# Fitting a nanobody to a mixed surface on an L,D-transpeptidase

This site posed a problem of mixed chemistry. Its strands and loops presented methionine, tryptophan and valine alongside amides, charged side chains and accessible backbone, so a binder had to cover nonpolar surface without stranding the polar groups nearby. The target was a cyanobacterial L,D-transpeptidase, possibly a single domain of it. Every structure and binding outcome here came from computation, and nothing was measured.

Target sequence: MTMRITIDLSDRRLTLYQGDTILHSYPIAVGREGWQTPTGEFEVQQMVQDPAWMNPFTREVIDGGHPRNPLGSYWIGFWTDGTNWVGMHGTPNPETVGTAASHGCIRLYNDDIQALFAQVRMGTPVTVVP

Starting nanobody: QVQLVESGGGLVQAGGSLRLSCAASGRTSSILTNGWFRQAPGKEREFVAAIYRNSGITYYADSVKGRFTISRDNAKNTVYLQMNSLKPEDTAVYYCAASRAVNYPTDERAYAYWGQGTQVTVSS

Here is the predicted structure of the unmutated complex.
């Protein structure tokens, strides 16, 4: 019953544990230089299917389900600076998974984020290591 | 879709308190953030307070911090704004709003749903 997530930024892997047992390991995109994903101990604090998203530069709102929405179909948020959030999400650009290409968020393949979303809940621990 | 109805506005003397309510109906499960905005005569509408539905994280405009408290009752789909130590400059029409966006809770452009507003008047 003790689900937890570990995100390894240098290996670009997300691992889902049940207790000490690895349930799944997923490749991820992470924040690029200048946009580093925060490290530390966090908890899942947002879970949304078909999230809408405001572009922080243009302030355009892109509805959930739209092809241009960078979050894909599932969002799991775990860190905020008071205005924006960092989280785990899908992507319309699967070719970036496994790279340091984001502005701080964790990208997964769409099938992988769907599977992860089904197995975690609000309050699930999230550990992010360099 | 989502309908928002404010209540609890009125006339109050400076230093007094009011509690505004915002009842939500419709497809409320998609709402991530509830917010309060206000517009005084001759001024632009401004952010007052916001609360994330699931985490309960709150944000406040500097002008109301320490005096106003946003809260919600998820079972009743109702958001509240407790306004204490009211000042004449708090006089405005107060709007309840709701957003589906995961970010920018202080920007009114992130909010898709709006109530019709309730008048708050603070006399000196």
């Amino acid at each position: 019953m003790t689900m937890r997530i570990t995100i390894d930024l240098s290996d670009r892997r997300l691992t889902l544990y049940q207790g000490d047992t690895i349930l799944h390991s997923y490749p991820i995109a992470v924040g690029r230089e200048g946009w580093q994903t925060p490290t530390g101990e966090f908890e899942v604090q947002q879970m949304v299917q078909d999230p809408a998203w405001m572009n922080p530069f243009t302030r355009e709102v892109i509805d959930g389900g739209h092809p241009r929405n960078p979050l894909g179909s599932y969002w799991i948020g775990f860190w905020t600076d008071g205005t924006n959030w960092v989280g785990m999400h899908g992507t319309p650009n699967p070719e970036t998974v496994g790279t340091a290409a984001s502005h701080g968020c964790i990208r997964l393949y769409n099938d992988d984020i769907q599977a992860l979303f089904a197995q975690v809940r609000m309050g699930t621990p999230v550990t992010v290591v360099p | 879709q989502v309908q928002l109805v404010e209540s609890g506005g009125g006339l109050v003397q400076a230093g007094g308190s009011l509690r505004l309510s915002c009842a939500a109906s419709g497809r409320t499960s998609s709402i991530l953030t509830n917010g309060w905005f206000r517009q005084a005569p001759g001024k632009e509408r401004e952010f007052v307070a916001a609360i994330y539905r699931n985490s309960g994280i709150t944000y406040y405009a500097d002008s109301v911090k320490g005096r106003f408290t946003i809260s919600r009752d998820n079972a009743k789909n109702t958001v509240y704004l407790q306004m204490n130590s009211l000042k004449p400059e708090d006089t405005a029409v107060y709007y309840c709003a709701a957003s589906r966006a995961v970010n920018y809770p202080t920007d009114e452009r992130a909010y898709a749903y709006w109530g019709q507003g309730t008048q708050v008047t603070v006399s000196s």

Residues are numbered sequentially along each chain, without an antibody numbering scheme. Each candidate was built from, and compared with, the best design so far.

## 1. N54D

The binder's Asn54, in CDR2, rested against the target's Met122. Replacing it with aspartate was predicted to leave binding about the same, and the starting design was kept. Asp54 only grazed the target's Gln45, Met47 and Met122, suggesting a position too peripheral for the added charge to matter much.

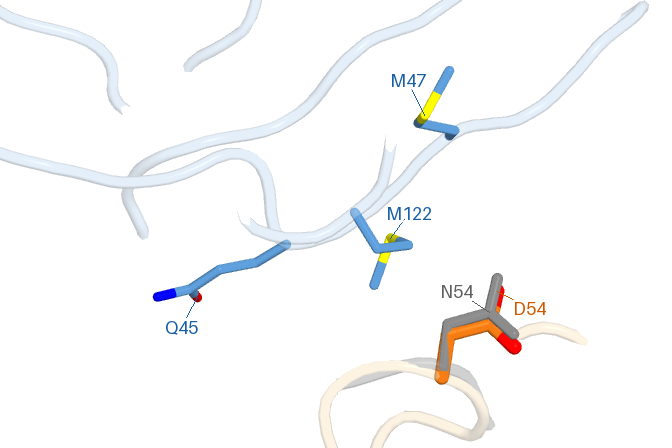
N54D beside the target's Gln45, Met47 and Met122, with the old side chain in gray, the new one in orange and target residues in blue. Each close-up shows one of several predicted models, with close polar atoms joined by dashes; only those that persist from model to model count as bonds in the text.

## 2. L32D/R100K

In CDR1, the binder's Leu32 leaned on the target's Val48, while Arg100 in CDR3 formed a salt bridge with the target's Asp63. The pair of mutations was predicted to impair binding and was dropped. No reliable pose emerged. A carboxylate would suit valine poorly, and lysine might not reproduce arginine's geometry, but the two effects could not be separated.

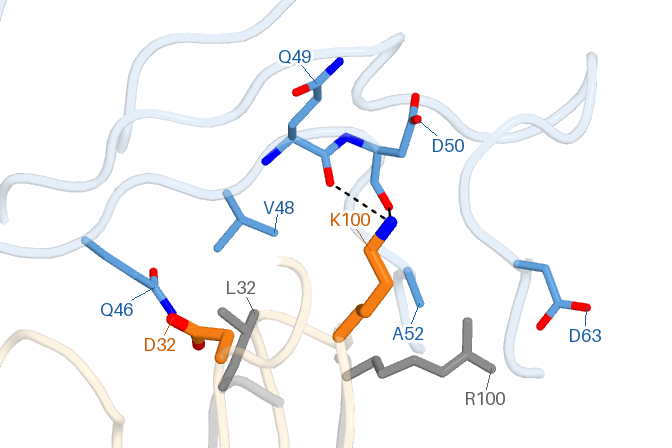
L32D/R100K with nearby target residues, including Val48, Ala52 and Asp63.

## 3. A101V

The binder's Ala101, in CDR3, touched only the target's Ala52. Valine here was predicted to improve binding, making this candidate the best design so far. Val101 kept that contact and also reached the target's Trp53, Met54 and Val61. Its branched side chain probably filled nonpolar space that alanine had left empty.

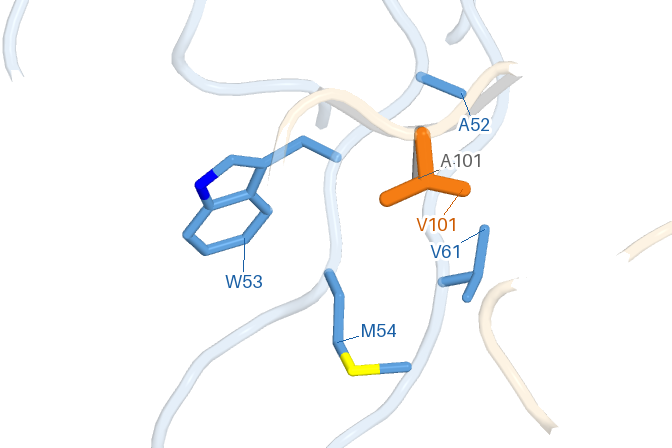
A101V among the target's Ala52, Trp53, Met54 and Val61.

## 4. V101F

Phenylalanine next replaced the binder's Val101, which nestled among the target's Ala52, Trp53, Met54 and Val61. The mutation was predicted to impair binding severely, so valine stayed. The complex could not be modelled with confidence. The likely explanation was a space with room for a small branched group but not for an aromatic ring.

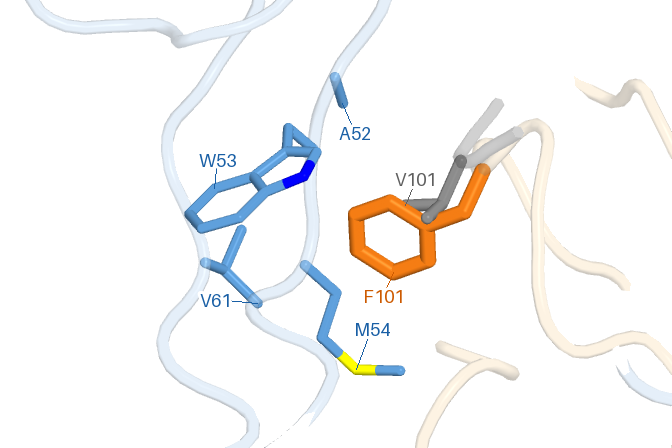
V101F with the target's Ala52, Trp53, Met54 and Val61.

## 5. Y104F

The binder's Tyr104, in CDR3, lay against the target's Met54, Pro56, Thr83 and Asn84, with a hydrogen bond to Asn84 and a backbone-to-backbone bond to Thr83. Removing its hydroxyl made no appreciable difference to predicted binding, and the mutation was not adopted. Phe104 lost the Asn84 hydrogen bond, kept the other contacts and touched the target's Arg59. The ring apparently mattered more than the hydroxyl.

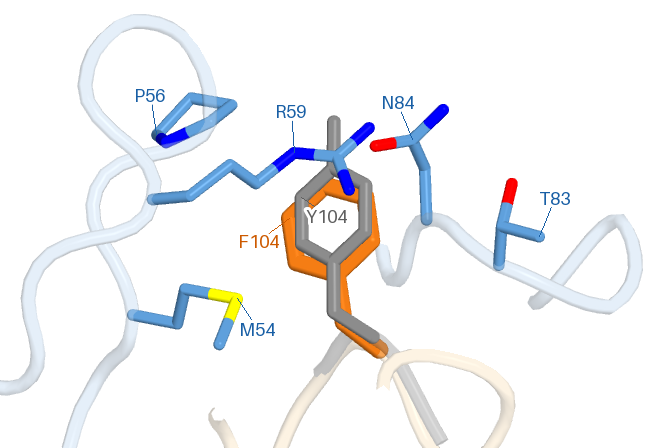
Y104F beside the target's Met54, Pro56, Arg59, Thr83 and Asn84.

## 6. L32E/R100Q

The binder's Leu32 still contacted the target's Val48, whereas Arg100 only brushed the target's Ala52 in the current model. Together, glutamate and glutamine were predicted to impair binding greatly, and neither was retained. The binder had no convincing placement. As in candidate 2, an acid beside valine was a plausible cause, though again confounded by the loss of arginine.

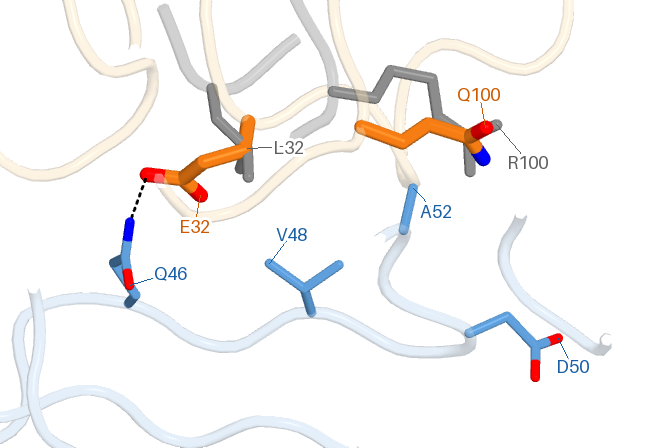
L32E/R100Q near the target's Gln46, Val48, Asp50 and Ala52.

## 7. R100I

This candidate changed only the binder's Arg100, with its faint contact to the target's Ala52. Isoleucine was predicted to impair binding, so arginine remained. Ile100 was just as marginally engaged, while contact with the target's Met54 passed from the binder's Val101 to Ala110. Those shifts explained little, although losing a positive charge near the target's acidic residues may have contributed.

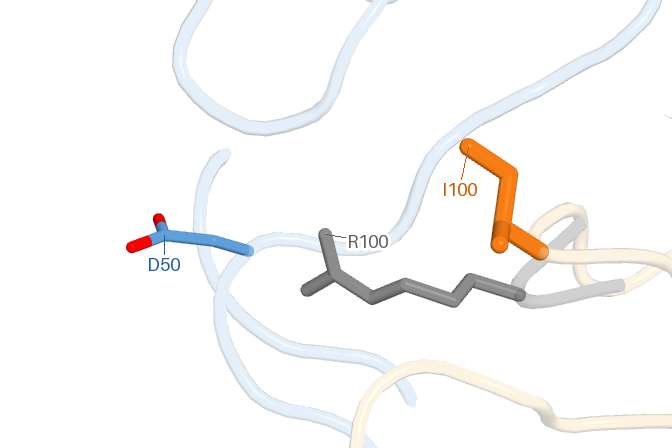
R100I near the target's Asp50.

## 8. T33A

The binder's Thr33, in CDR1, had no persistent contact with the target. Trimming it to alanine was predicted to improve binding, and T33A joined A101V in the best design so far. Ala33 made no lasting contact either, so the interface offered no explanation. An indirect effect on the binder's loop conformation was possible.

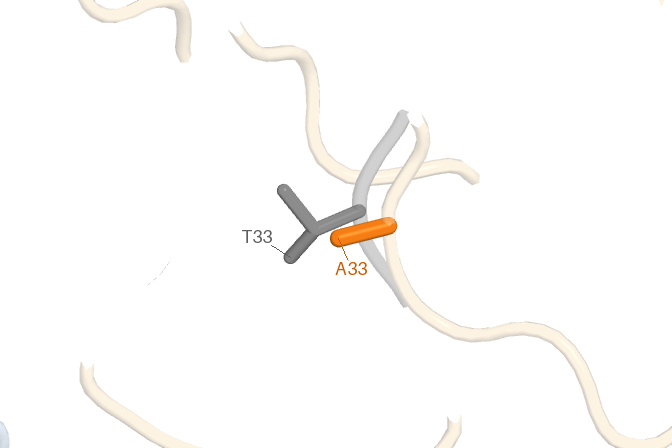
T33A, with no target residue close enough to be drawn.

## 9. Y52G/N103D

In CDR2, the binder's Tyr52 lay against the target's Trp85 and hydrogen-bonded to it. Asn103, in CDR3, touched the target's Met54 and bonded to its backbone. This double mutation was predicted to impair binding drastically and was discarded. No dependable complex was obtained. Glycine removed an aromatic contact and aspartate removed a side-chain hydrogen-bond donor, and either loss could have been responsible.

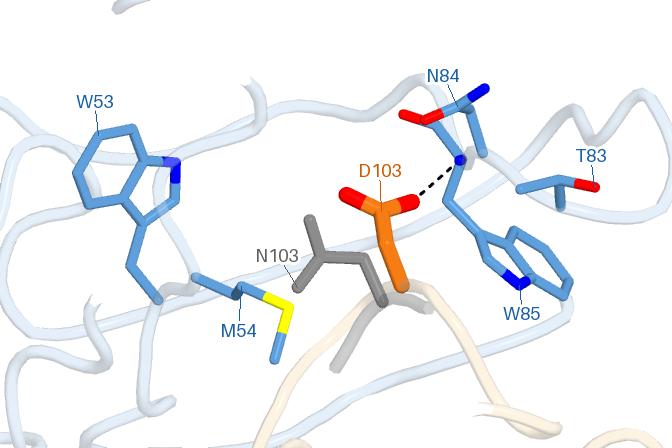
N103D among the target's Trp53, Met54, Thr83, Asn84 and Trp85.

## 10. R53S/N54S

In CDR2, the binder's Arg53 made no consistent target contact, and Asn54 only skimmed the target's Met122. Serines at both positions were predicted to impair binding and were not kept. Ser53 stayed clear of the target, and Ser54 grazed its Gln45 and Met122. Farther away, the binder's Val102 lost contact with the target's Val48 and Pro51, and Asn103 no longer rested on the target's Met54. This suggested an indirect shift in how CDR3 sat, attributable to neither mutation alone.

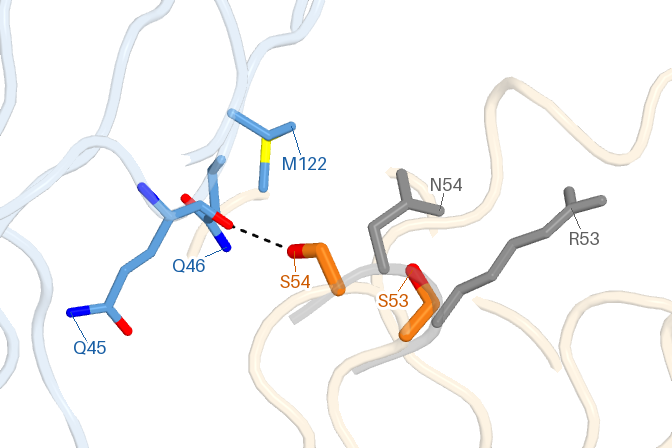
R53S/N54S near the target's Gln45, Gln46 and Met122.

## 11. R100I/V101W

In the best design so far, the binder's Arg100 again paired with the target's Asp63, and Val101 sat among the target's Ala52, Trp53, Met54 and Val61. A large impairment of binding was predicted for the combined mutations, which were set aside. The modelled pose was too uncertain to interpret. R100I had already been unfavorable alone, and tryptophan probably added the crowding inferred for phenylalanine.

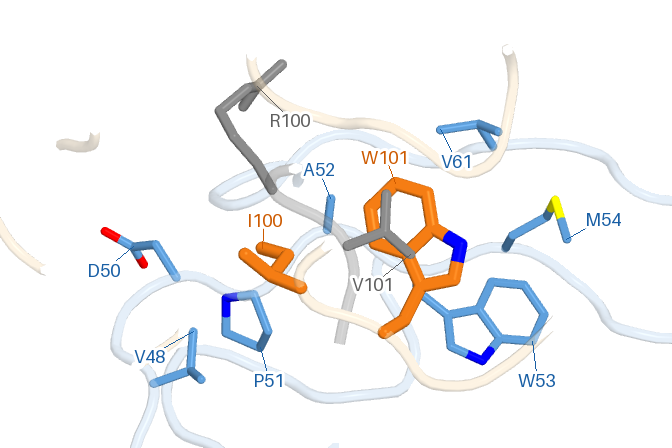
R100I/V101W with target residues including Asp50, Ala52, Trp53, Met54 and Val61.

## 12. R100P

Proline replaced the binder's Arg100, the salt-bridge partner of the target's Asp63. It was predicted to impair binding, and arginine was again retained. Pro100 touched the target's Ala52 and formed a backbone hydrogen bond with it, while the binder's Tyr104 gained contact with the target's Asn84. These gains apparently did not offset the lost charge or any strain from proline.

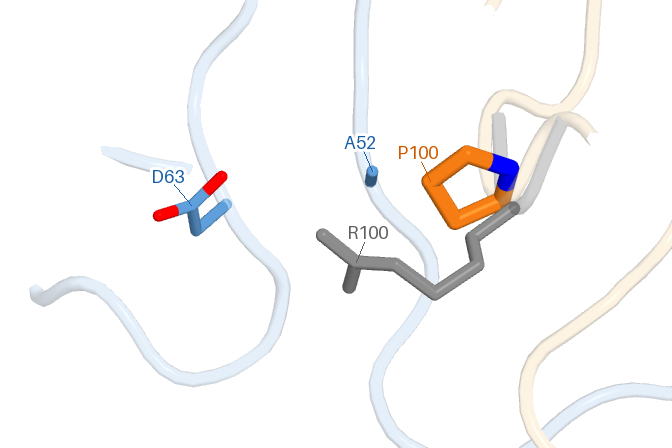
R100P with the target's Ala52 and Asp63.

## 13. L32V/Y104F

The binder's Leu32 rested on the target's Val48. Tyr104 contacted the target's Met54, Pro56, Arg59 and Thr83, hydrogen-bonding to Asn84 and, through the backbone, to Thr83. The two mutations were predicted to improve binding, and both were carried forward. Val32 still met Val48, and Phe104 kept the packing contacts, though neither hydrogen bond appeared in this model. The earlier neutrality of Y104F hinted that the smaller nonpolar residue at 32 helped, but L32V was never tested alone.

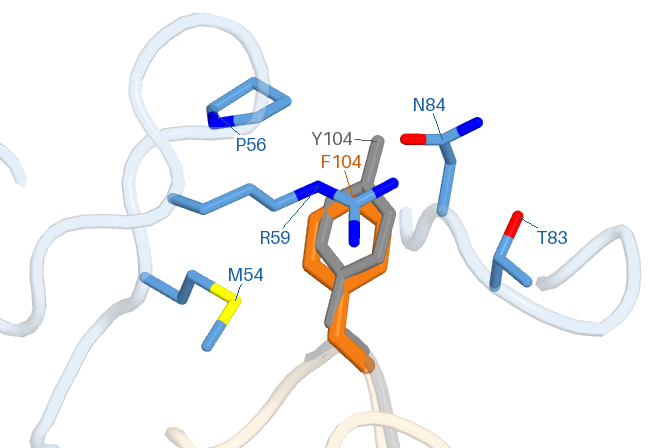
Y104F against the target's Met54, Pro56, Arg59, Thr83 and Asn84.

## 14. Y52R

The binder's Tyr52 combined ring contact with a hydrogen bond to the target's Trp85. Arginine in its place was predicted to impair binding sharply, so tyrosine stayed. Arg52 still lay against Trp85 but made no hydrogen bond. A flexible, charged side chain seemed a poor substitute for a rigid ring with a well-placed hydroxyl.

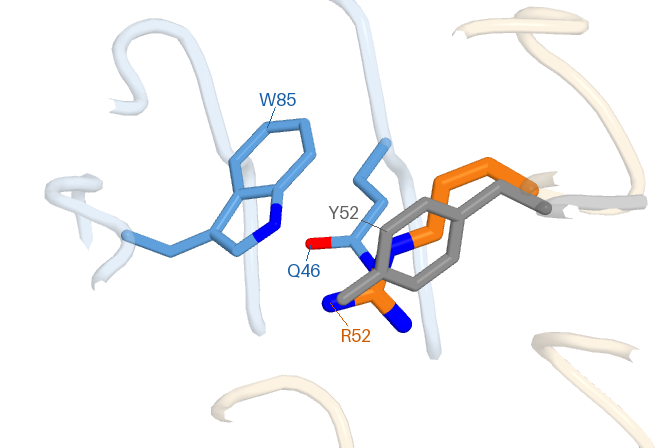
Y52R beside the target's Gln46 and Trp85.

## 15. N103L

The binder's Asn103 touched the target's Met54 and hydrogen-bonded to its backbone. Leucine, similar in size, was predicted to impair binding severely and was rejected. Leu103 contacted the target's Trp85 instead. The binder's Val101 also lost the target's Trp53, while Val102 lost both its contact with the target's Pro51 and its backbone bond to Gln46. The amide probably anchored this stretch of CDR3, a reading consistent with the aspartate in candidate 9.

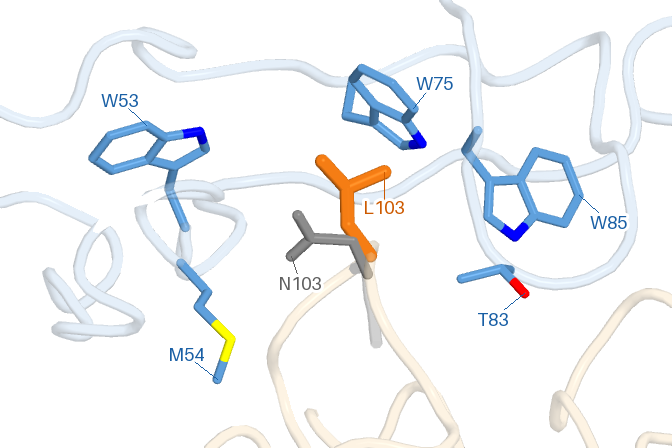
N103L among the target's Trp53, Met54, Trp75, Thr83 and Trp85.

## 16. Y52H

Histidine replaced the binder's Tyr52, whose ring and hydrogen bond engaged the target's Trp85. Binding was predicted to be impaired, though less than with arginine, and the mutation was dropped. His52 preserved both kinds of interaction and added a hydrogen bond to the target's Gln46. The binder's Tyr59 also bonded to Trp85, and Phe104 reached the target's Asn84. These added contacts did not explain the result, although the smaller, more polar ring may have covered tryptophan less well.

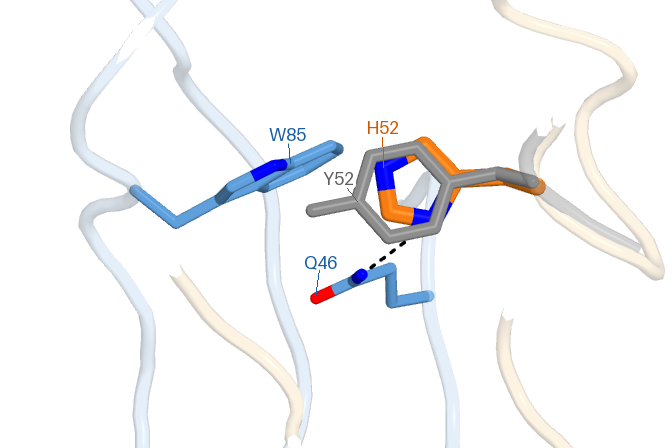
Y52H beside the target's Gln46 and Trp85.

## 17. Y59S/A110T

The binder's Tyr59, in CDR2, lay against the target's Gly82 and hydrogen-bonded to its backbone. Ala110, in CDR3, only lightly touched the target's Met54 and Val61. This candidate was predicted to improve binding and became the best design so far. Ser59 nearly lost contact with Gly82, while Thr110 settled against Met54. The binder's Ile57 gained contact with the target's Thr80, and Asn103 touched and hydrogen-bonded to the target's Asn84, though Val101 lost Val61. Less bulk at one position and more at the other may have reseated the binder, but neither effect was isolated.

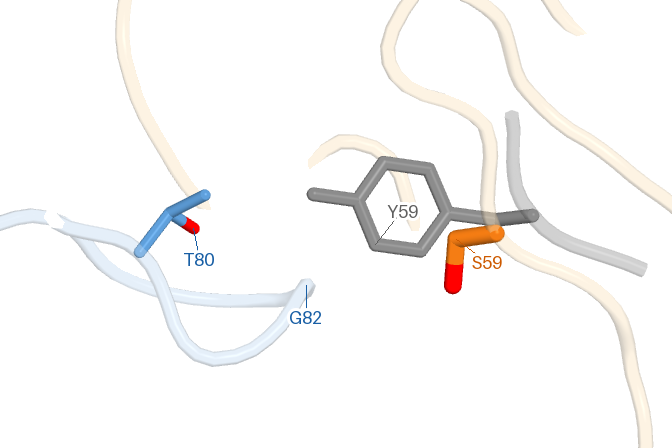
Y59S near the target's Thr80 and Gly82.

## 18. R109G/T110D

In CDR3, the binder's Arg109 lay against the like-charged Arg59 of the target, and Thr110 contacted the target's Met54. The mutations were predicted to impair binding heavily, and both were discarded. No trustworthy pose was found. Any relief of charge repulsion may have been outweighed by lost packing, a looser loop or a carboxylate beside methionine.

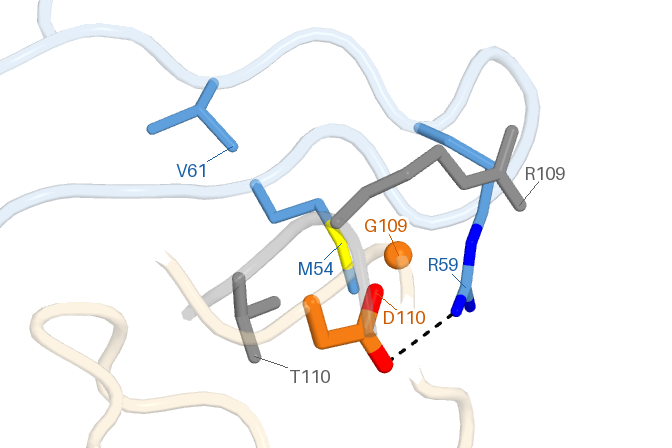
R109G/T110D near the target's Met54, Arg59 and Val61.

## The final design and the target's preferences

Candidate 17 was the best overall, carrying L32V/T33A/Y59S/A101V/Y104F/A110T. It was predicted to improve binding greatly over the start, and its modelled interface was confident.

Final nanobody: QVQLVESGGGLVQAGGSLRLSCAASGRTSSIVANGWFRQAPGKEREFVAAIYRNSGITSYADSVKGRFTISRDNAKNTVYLQMNSLKPEDTAVYYCAASRVVNFPTDERTYAYWGQGTQVTVSS

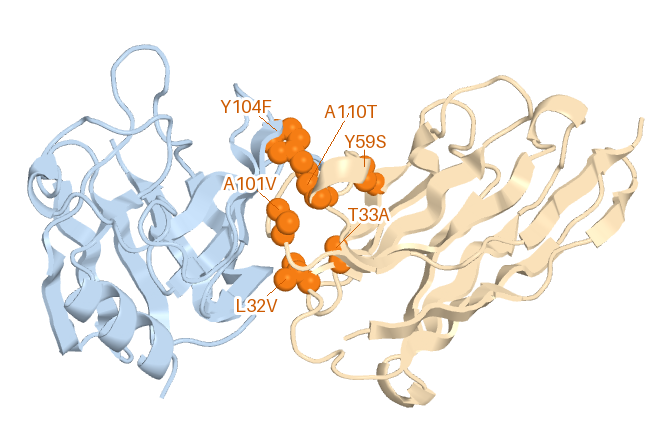
The whole final complex, with the target in pale blue, the binder in pale orange and side chains that differ from the start as orange spheres.

The predictions favored a CDR3 that combined compact packing with hydrogen bonds to the target's backbone. Binder position 101 suited valine beside the target's Ala52, Trp53 and Met54. Position 103 needed asparagine's amide for the Met54 backbone, and position 104 accepted either tyrosine or phenylalanine against the target's Met54, Pro56 and Thr83. Arginine was preferred at 100, although its salt bridge to the target's Asp63 was not present in every model. The binder's Val102 bonded through its backbone to the target's Gln46, Ala52 and Trp85, and Asp107 paired with the target's Arg59, but neither binder position was varied.

Outside CDR3, the predictions favored tyrosine at binder position 52 against the target's Trp85 and a nonpolar residue at 32 against its Val48. Ala33 helped for unclear reasons, and Ser59 and Thr110 were supported only as a pair.

The changes to avoid were large aromatics at 101 and replacement of the binder's Tyr52, Arg100 or Asn103. Acids at 32 or 110, facing nonpolar target side chains, also looked unfavorable, though each was tested only alongside another mutation.